# Editing a minibinder against shikimate kinase

The target is shikimate kinase from Xanthomonadaceae.

Target sequence: MAESIVVYGPMASGKSLNAEAICQAYGLKRVVELDERLQRKGEDWQLSQNDVVMLTNDQALAERTAQRMRVKTVAITEARLRVGAAWRALR

Starting minibinder: SNSFDLSPRSLRRLFAKFGDEIAGVVKSPLEAYRLLRRRIRRHFRRKGASSSEIRRALKYFNKQFWKGAGLTDADREEIRRIARND

A model of the two together, with the target as the first chain:
């Protein structure tokens, strides 16, 4: 069990493409796309303090969410360095 | 009738898809902005959208891209200039 993070970066920065690699690099299990409005019922969306990589292109949203959830934000450039060689540029 | 789903949710999904297509080749947020604008315009033009519909999609795109992390003040200035010339 590991503390969740909120990864933020601009559109086309590779956040969604590399979401699984980011999970592996940080020892996390699930991905939540904060920029999509529809939330699926049936999982612990409101219990996102552990094991979740949260993604957004909106830095203000990332900061508010991290504060509310008492987790850290991670810039996409930092996540890319942490992922290292597993970083995917294209699919 | 040519009715397009220009809802915020549908547009965000489309923009994310386009963003993933270019994520490996862009070198800067400003380059991403320029490429995404062109991709969005081409997509809707090819589907027969009106100039008004394309303008609505681009307005929403500008709003969403503007929120983006990692934009410098210079990036924001250039984006504002480009959006004004639509």
């Amino acid at each position: 069990m590991a503390e969740s993070i909120v990864v933020y970066g601009p559109m086309a920065s590779g956040k969604s493409l590399n979401a699984e690699a980011i999970c592996q690099a940080y020892g996390l299990k699930r991905v939540v796309e904060l920029d999509e409005r529809l939330q699926r019922k049936g999982e612990d969306w409101q219990l996102s303090q552990n094991d979740v990589v949260m993604l957004t292109n909106d830095q203000a949203l990332a900061e508010r969410t991290a504060q509310r959830m008492r987790v850290k934000t991670v810039a996409i450039t930092e996540a890319r360095l942490r992922v290292g060689a597993a970083w995917r540029a294209l699919r | 009738s040519n009715s397009f789903d220009l809802s915020p949710r549908s547009l965000r999904r489309l923009f994310a898809k386009f963003g993933d297509e270019i994520a490996g080749v862009v070198k800067s947020p400003l380059e991403a902005y320029r490429l995404l604008r062109r991709r969005i315009r081409r997509h809707f033009r090819r589907k027969g959208a009106s100039s008004s519909e394309i303008r609505r999609a681009l307005k929403y795109f500008n709003k969403q891209f503007w929120k983006g992390a990692g934009l410098t003040d210079a990036d924001r200035e250039e984006i504002r200039r480009i959006a004004r010339n639509d």

All structures and binding outcomes here come from computation, not experiment.

## Lysine in place of Arg12, histidine in place of Arg13, leucine in place of Ala23

What do these edits to the binder's first helix and following loop achieve? They are predicted to be damaging. Neither this candidate nor the starting design docks convincingly, so contacts offer no explanation.

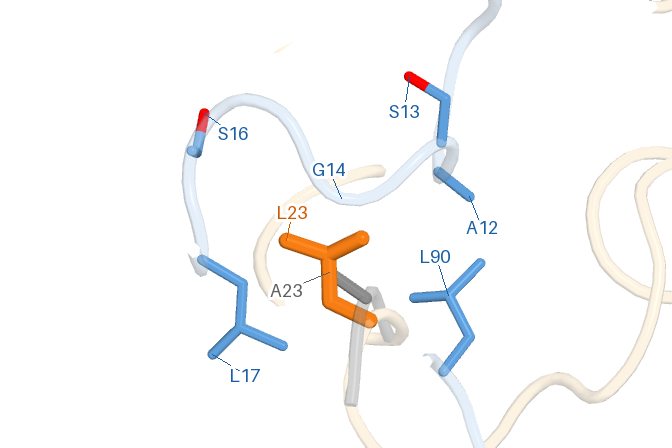
Leucine in place of Ala23, with the old binder overlaid on the new pose: old side chain gray, new orange, and target residues, including Ala12 and Leu17, blue. Here and below, any dashes link polar atoms that lie close in one sampled model; the text counts only contacts that most of the models share.

## Tyrosine in place of Phe61, alanine in place of Gly68, methionine in place of Ala69

How do larger residues fare in and after helix 3? The calculation disfavors them, and placement stays uncertain.

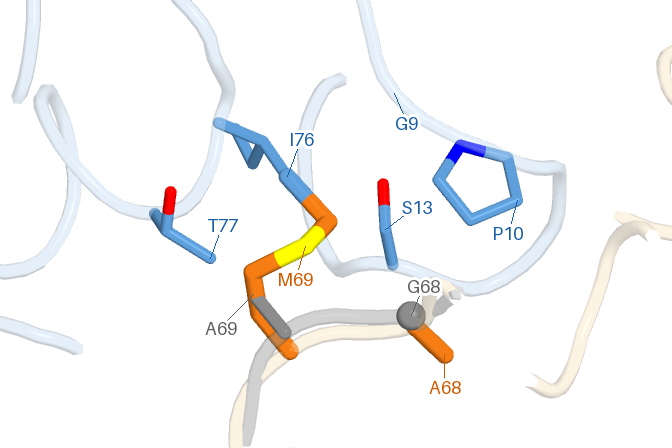
Alanine and methionine in place of Gly68 and Ala69, with target Gly9 and Pro10, old binder overlaid.

## Aspartate in place of Ala23, leucine in place of Gly24, tryptophan in place of Phe65

What about enlarging the first loop and a helix 3 ring? This is expected to hurt, again without a reliable pose.

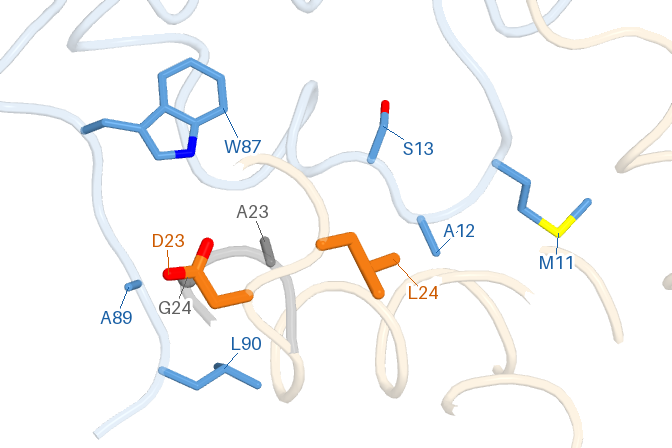
Aspartate and leucine in place of Ala23 and Gly24, with target Met11 and Ala89, old binder overlaid.

## Valine in place of Gly19, alanine in place of Gly68

Does replacing glycines in helix 1 and the later loop help? It is expected to reduce affinity, and no trustworthy interface emerges.

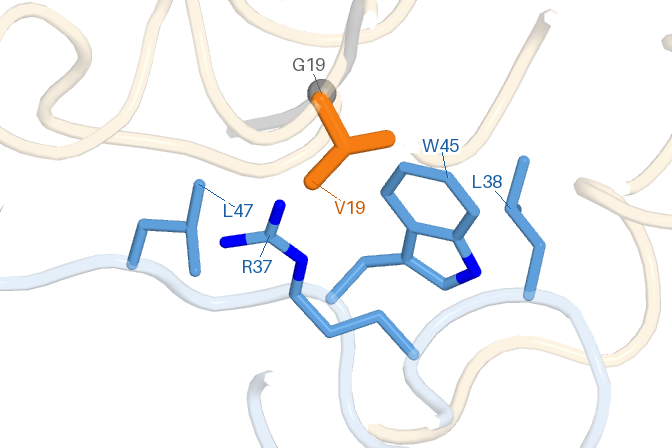
Valine in place of Gly19, with target Leu38 and Trp45, old binder overlaid.

## Leucine in place of Gly19, tyrosine in place of Gly24, glutamate in place of Lys67

What follows from added bulk and a charge reversal in helix 3? The candidate is disfavored by the calculation and has no dependable pose. The starting design remains the current lead.

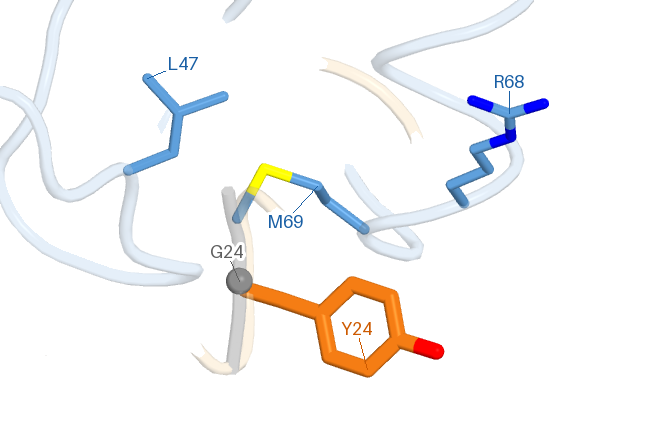
Tyrosine in place of Gly24, with target Leu47 and Met69, old binder overlaid.

## Alanine in place of Arg12

What does shortening this helix 1 side chain do? It is expected to enhance affinity greatly. A convincing pose appears, with binder Ala12 resting against target Asp35 and Glu36. Arginine might seem suited to those acids, but the helix probably approaches too closely for a long side chain. This becomes the current lead.

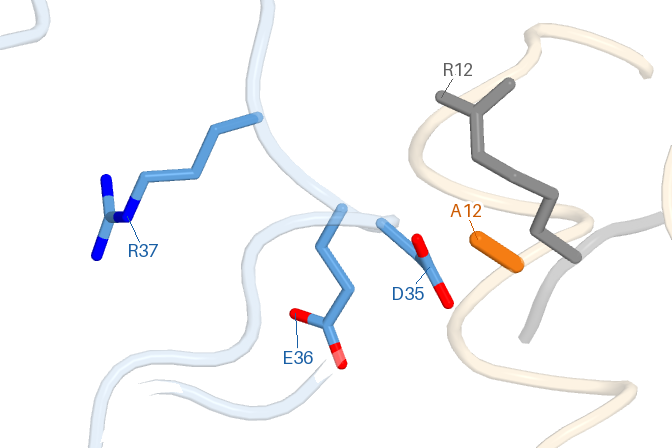
Alanine in place of Arg12, with target Asp35 and Glu36.

## Glutamate in place of Ala12, lysine in place of Ala32, tyrosine in place of Leu36

Can helices 1 and 2 accept larger, more polar residues? The edits are predicted to be severely damaging, and the pose becomes unreliable. Binder Glu12 would face the target's acids, while Lys32 and Tyr36 could crowd target Met11, which Ala32 grazes and Leu36 contacts. Any could be responsible.

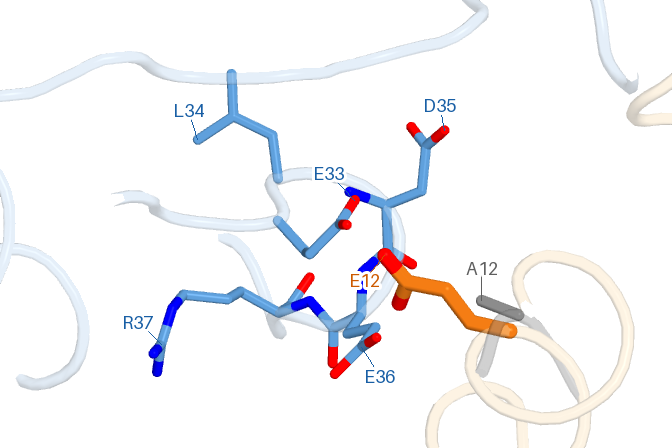
Glutamate in place of Ala12, overlaid on the earlier pose, with target Asp35 and Glu36.

## Arginine in place of Gln64

Is a positive charge useful here in helix 3? The calculation disfavors it. Glutamine only brushes target Met11 and Asn57, whereas arginine lies against Met11 and forms a salt bridge with Asp35. These apparent gains leave the result unexplained.

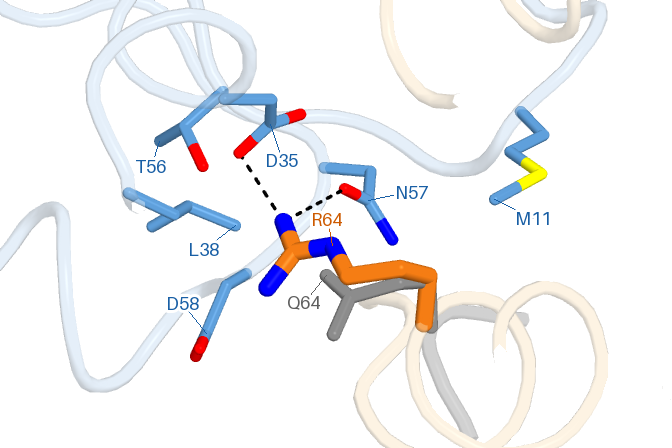
Arginine in place of Gln64, with target Met11 and Asp35.

## Arginine in place of Ala16, serine in place of Ala69

How does this helix 1 and loop pairing fare? It is predicted to be advantageous and becomes the current lead. Where alanine skims target Ser16, arginine presses against it and forms salt bridges with Glu33 and Glu36. Binder position 69 trades light contact with target Pro10 and Gln59 for packing against Tyr8. The charge pairing plausibly contributes, though neither edit is isolated.

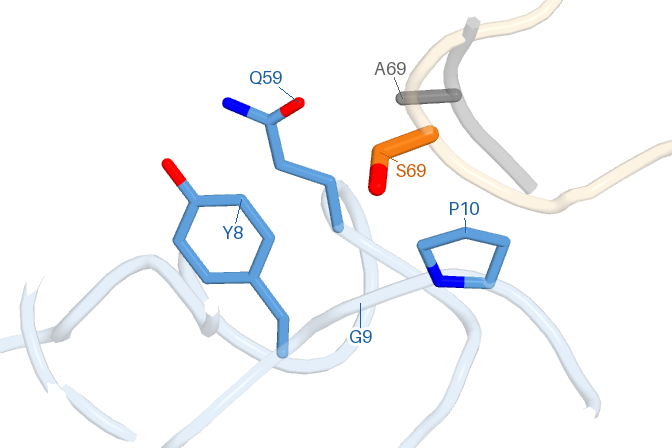
Serine in place of Ala69, with target Tyr8, Pro10 and Gln59.

## Glutamate in place of Arg16

What happens when this charge is reversed? The edit is expected to reduce affinity sharply. The bridges to target Glu33 and Glu36 vanish and the binder shifts, pulling its Ala12 and Arg13 off Glu36. Glutamate finds a salt bridge with target Lys15 and hydrogen bonds with Ser16 and Asn57, apparently poor compensation. The acidic patch seems to need a positive partner.

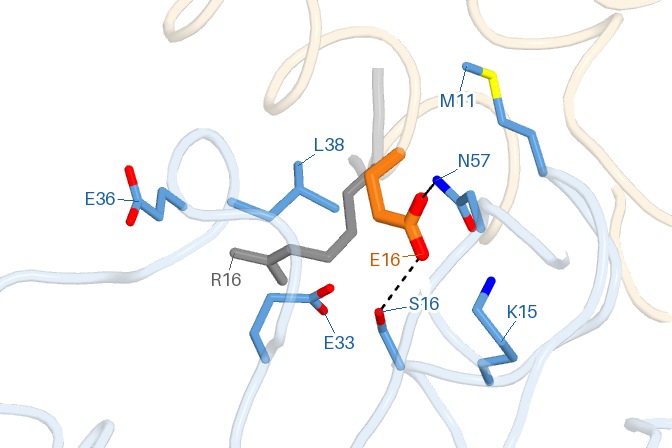
Glutamate in place of Arg16, with target Lys15, Glu33 and Glu36.

## Phenylalanine in place of Asp20, histidine in place of Tyr60, leucine in place of Phe65

How are these edits to helices 1 and 3 received? They are strongly disfavored by the calculation, and docking becomes uncertain. Phenylalanine cannot reproduce Asp20's hydrogen bond to the target's Leu17 backbone, and leucine removes a ring from beside target Met11. Either could matter; binder Tyr60 has no consistent contact to lose.

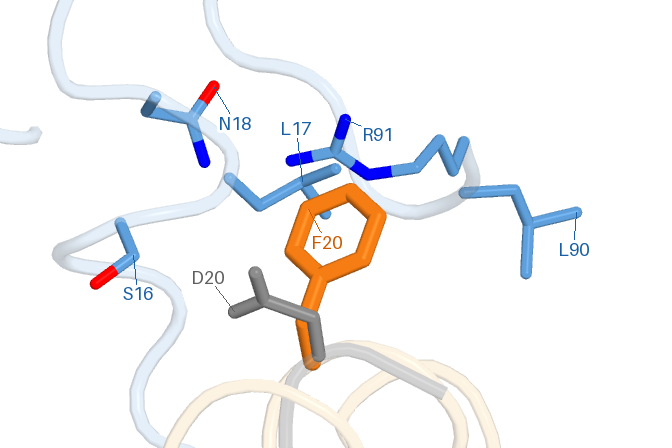
Phenylalanine in place of Asp20, overlaid on the earlier pose, with target Ser16 and Leu17.

## Tyrosine in place of Phe65

Is there room for a hydroxyl on this helix 3 ring? It is predicted to be tolerated, without gain. Both rings sit against target Met11, suggesting that the hydroxyl adds little. The current lead keeps phenylalanine.

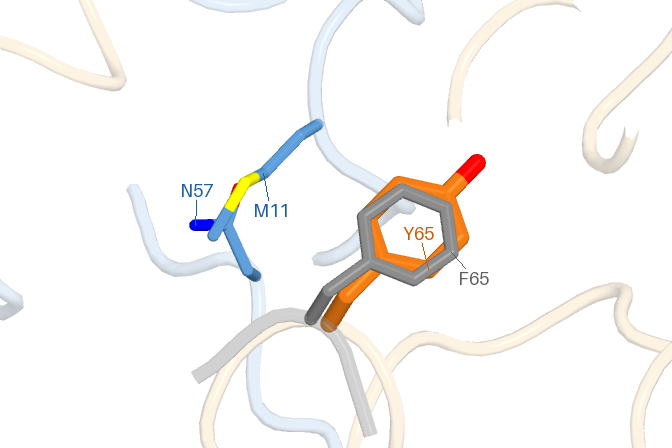
Tyrosine in place of Phe65, with target Met11 and Asn57.

## Isoleucine in place of Arg9, asparagine in place of Ala23, serine in place of Gly24

What comes of editing helix 1 and its loop together? Predicted affinity is essentially unchanged, so the current lead stands. Isoleucine settles against target Glu36 and Leu38, where arginine makes only glancing contacts. Asparagine replaces packing against target Ala12 with a hydrogen bond to its backbone. However, binder positions 24 and 20 lose hydrogen bonds to the backbones of target Ala89 and Leu17. Gains and losses may cancel.

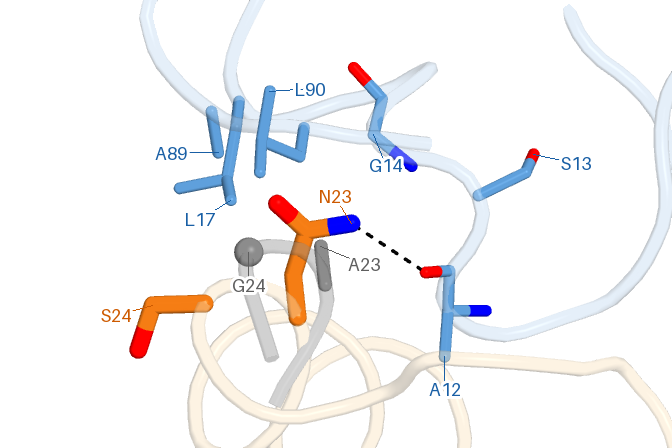
Asparagine and serine in place of Ala23 and Gly24, with target Ala12, Leu17 and Ala89.

## Arginine in place of Lys67, asparagine in place of Ser69

Do modest changes around the end of helix 3 matter? They are expected to hurt badly. Arginine keeps lysine's contact with target Asp58 and adds a salt bridge, while asparagine, like serine, meets target Tyr8. The contacts do not account for the drop.

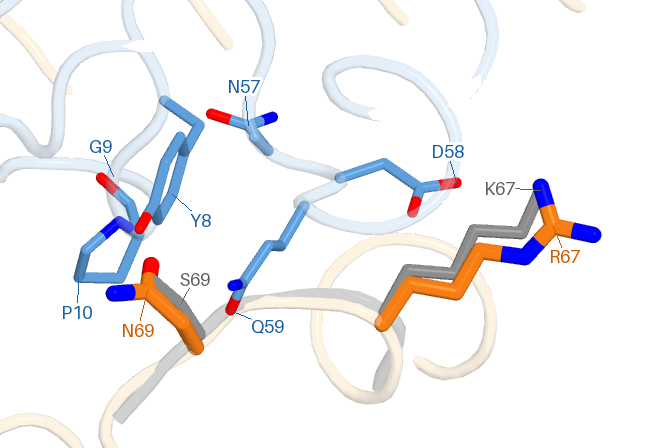
Arginine and asparagine in place of Lys67 and Ser69, with target Tyr8 and Asp58.

## Tyrosine in place of Asn62, arginine in place of Gln64, alanine in place of Ser69

What does this combination in and after helix 3 do? It is expected to help and becomes the current lead. Binder position 64 goes from grazing target Met11 to bridging Asp35 and Asp58 and touching Leu38. The restored Ala69 keeps target Tyr8, adds Gly9 and makes a backbone hydrogen bond with Asn57. Binder position 62 makes no lasting contact either way, and Ala23 loosens from target Ala12. Since Arg64 alone was disfavored earlier, any benefit from it probably depends on context.

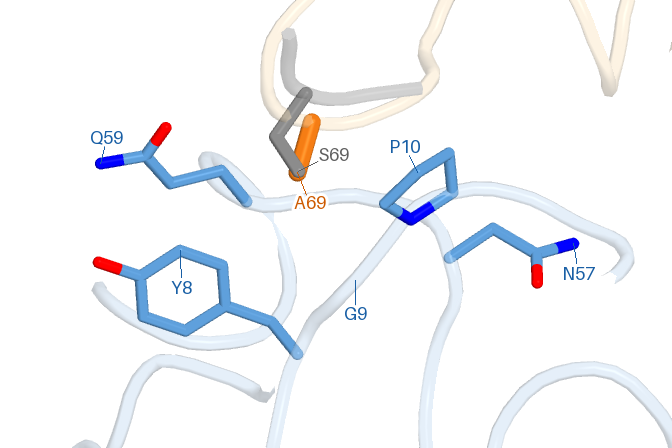
Alanine in place of Ser69, with target Tyr8, Gly9 and Asn57.

## Asparagine in place of Glu21, glutamine in place of Ile22, threonine in place of Ala23

Can the end of helix 1 take these polar residues? They are predicted to be highly damaging, leaving no reliable pose. Binder Ile22 offers target Ala12 a hydrophobic surface, while Glu21 and Ala23 touch the target only lightly. Losing isoleucine is a plausible but unisolated cause.

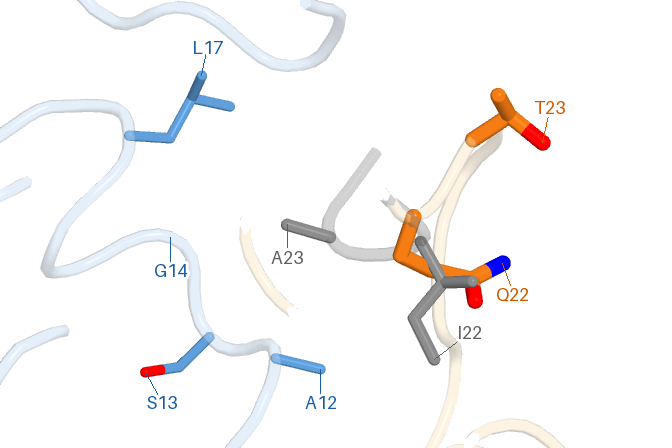
Glutamine and threonine in place of Ile22 and Ala23, overlaid on the earlier pose, with target Ala12 and Leu17.

## Tyrosine in place of Lys17, methionine in place of Asp20

What if helix 1 gives up these charges? The calculation disfavors the candidate. Tyrosine loses lysine's faint contact with target Arg91. Methionine still lies against target Ser16 and Leu17 but lacks aspartate's hydrogen bond to the Leu17 backbone, which may explain the decline.

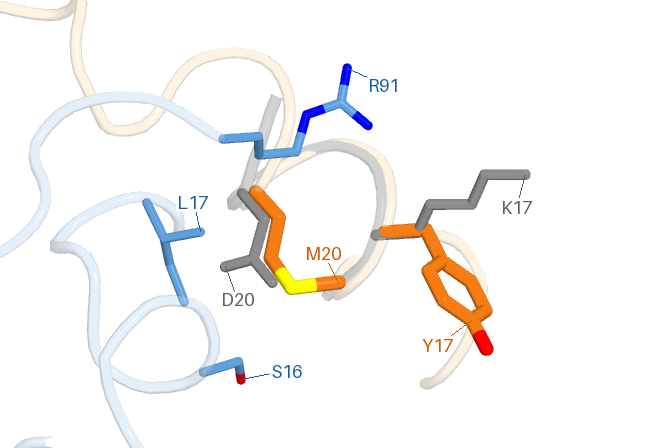
Tyrosine and methionine in place of Lys17 and Asp20, with target Ser16, Leu17 and Arg91.

## What the target wants

The best design carries alanine in place of Arg12, arginine in place of Ala16, tyrosine in place of Asn62 and arginine in place of Gln64. It is predicted to bind far better than the starting design, with a confidently modelled interface.

Final minibinder: SNSFDLSPRSLARLFRKFGDEIAGVVKSPLEAYRLLRRRIRRHFRRKGASSSEIRRALKYFYKRFWKGAGLTDADREEIRRIARND

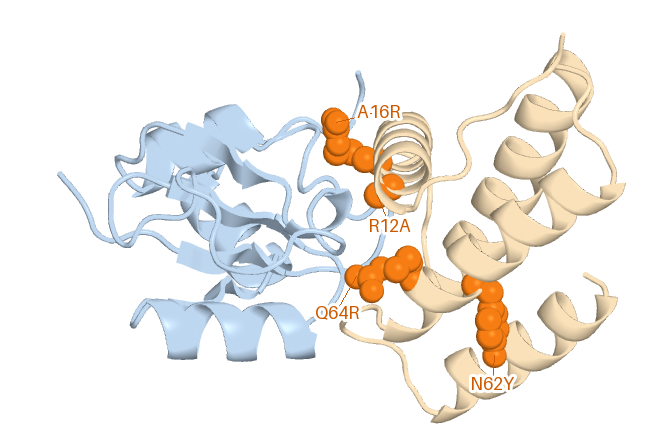
The final complex, target pale blue and binder pale orange, with side chains that differ from the start as orange spheres.

The predictions favor a small residue at binder position 12, close against target Glu36, with Arg13 and Arg16 supplying positive charge to the Glu33 and Glu36 patch. Binder Arg64 pairs with target Asp35 and Asp58, though it is favored only alongside other edits.

Target Met11 is surrounded by hydrophobic binder residues Phe15, Leu36, Phe61 and Phe65, the last replaceable by tyrosine, while binder Ile22 covers target Ala12. Binder Asp20, Gly24 and Ala69 hydrogen-bond to the target backbone at Leu17, Ala89 and Asn57, respectively.

The predictions argue against long side chains at binder position 12 and an acid at 16. Less certainly, because the edits are grouped, they disfavor hydrophobic residues at 20, a polar one at 22, and arginine at 67 combined with asparagine at 69. An added salt bridge alone does not ensure better predicted binding.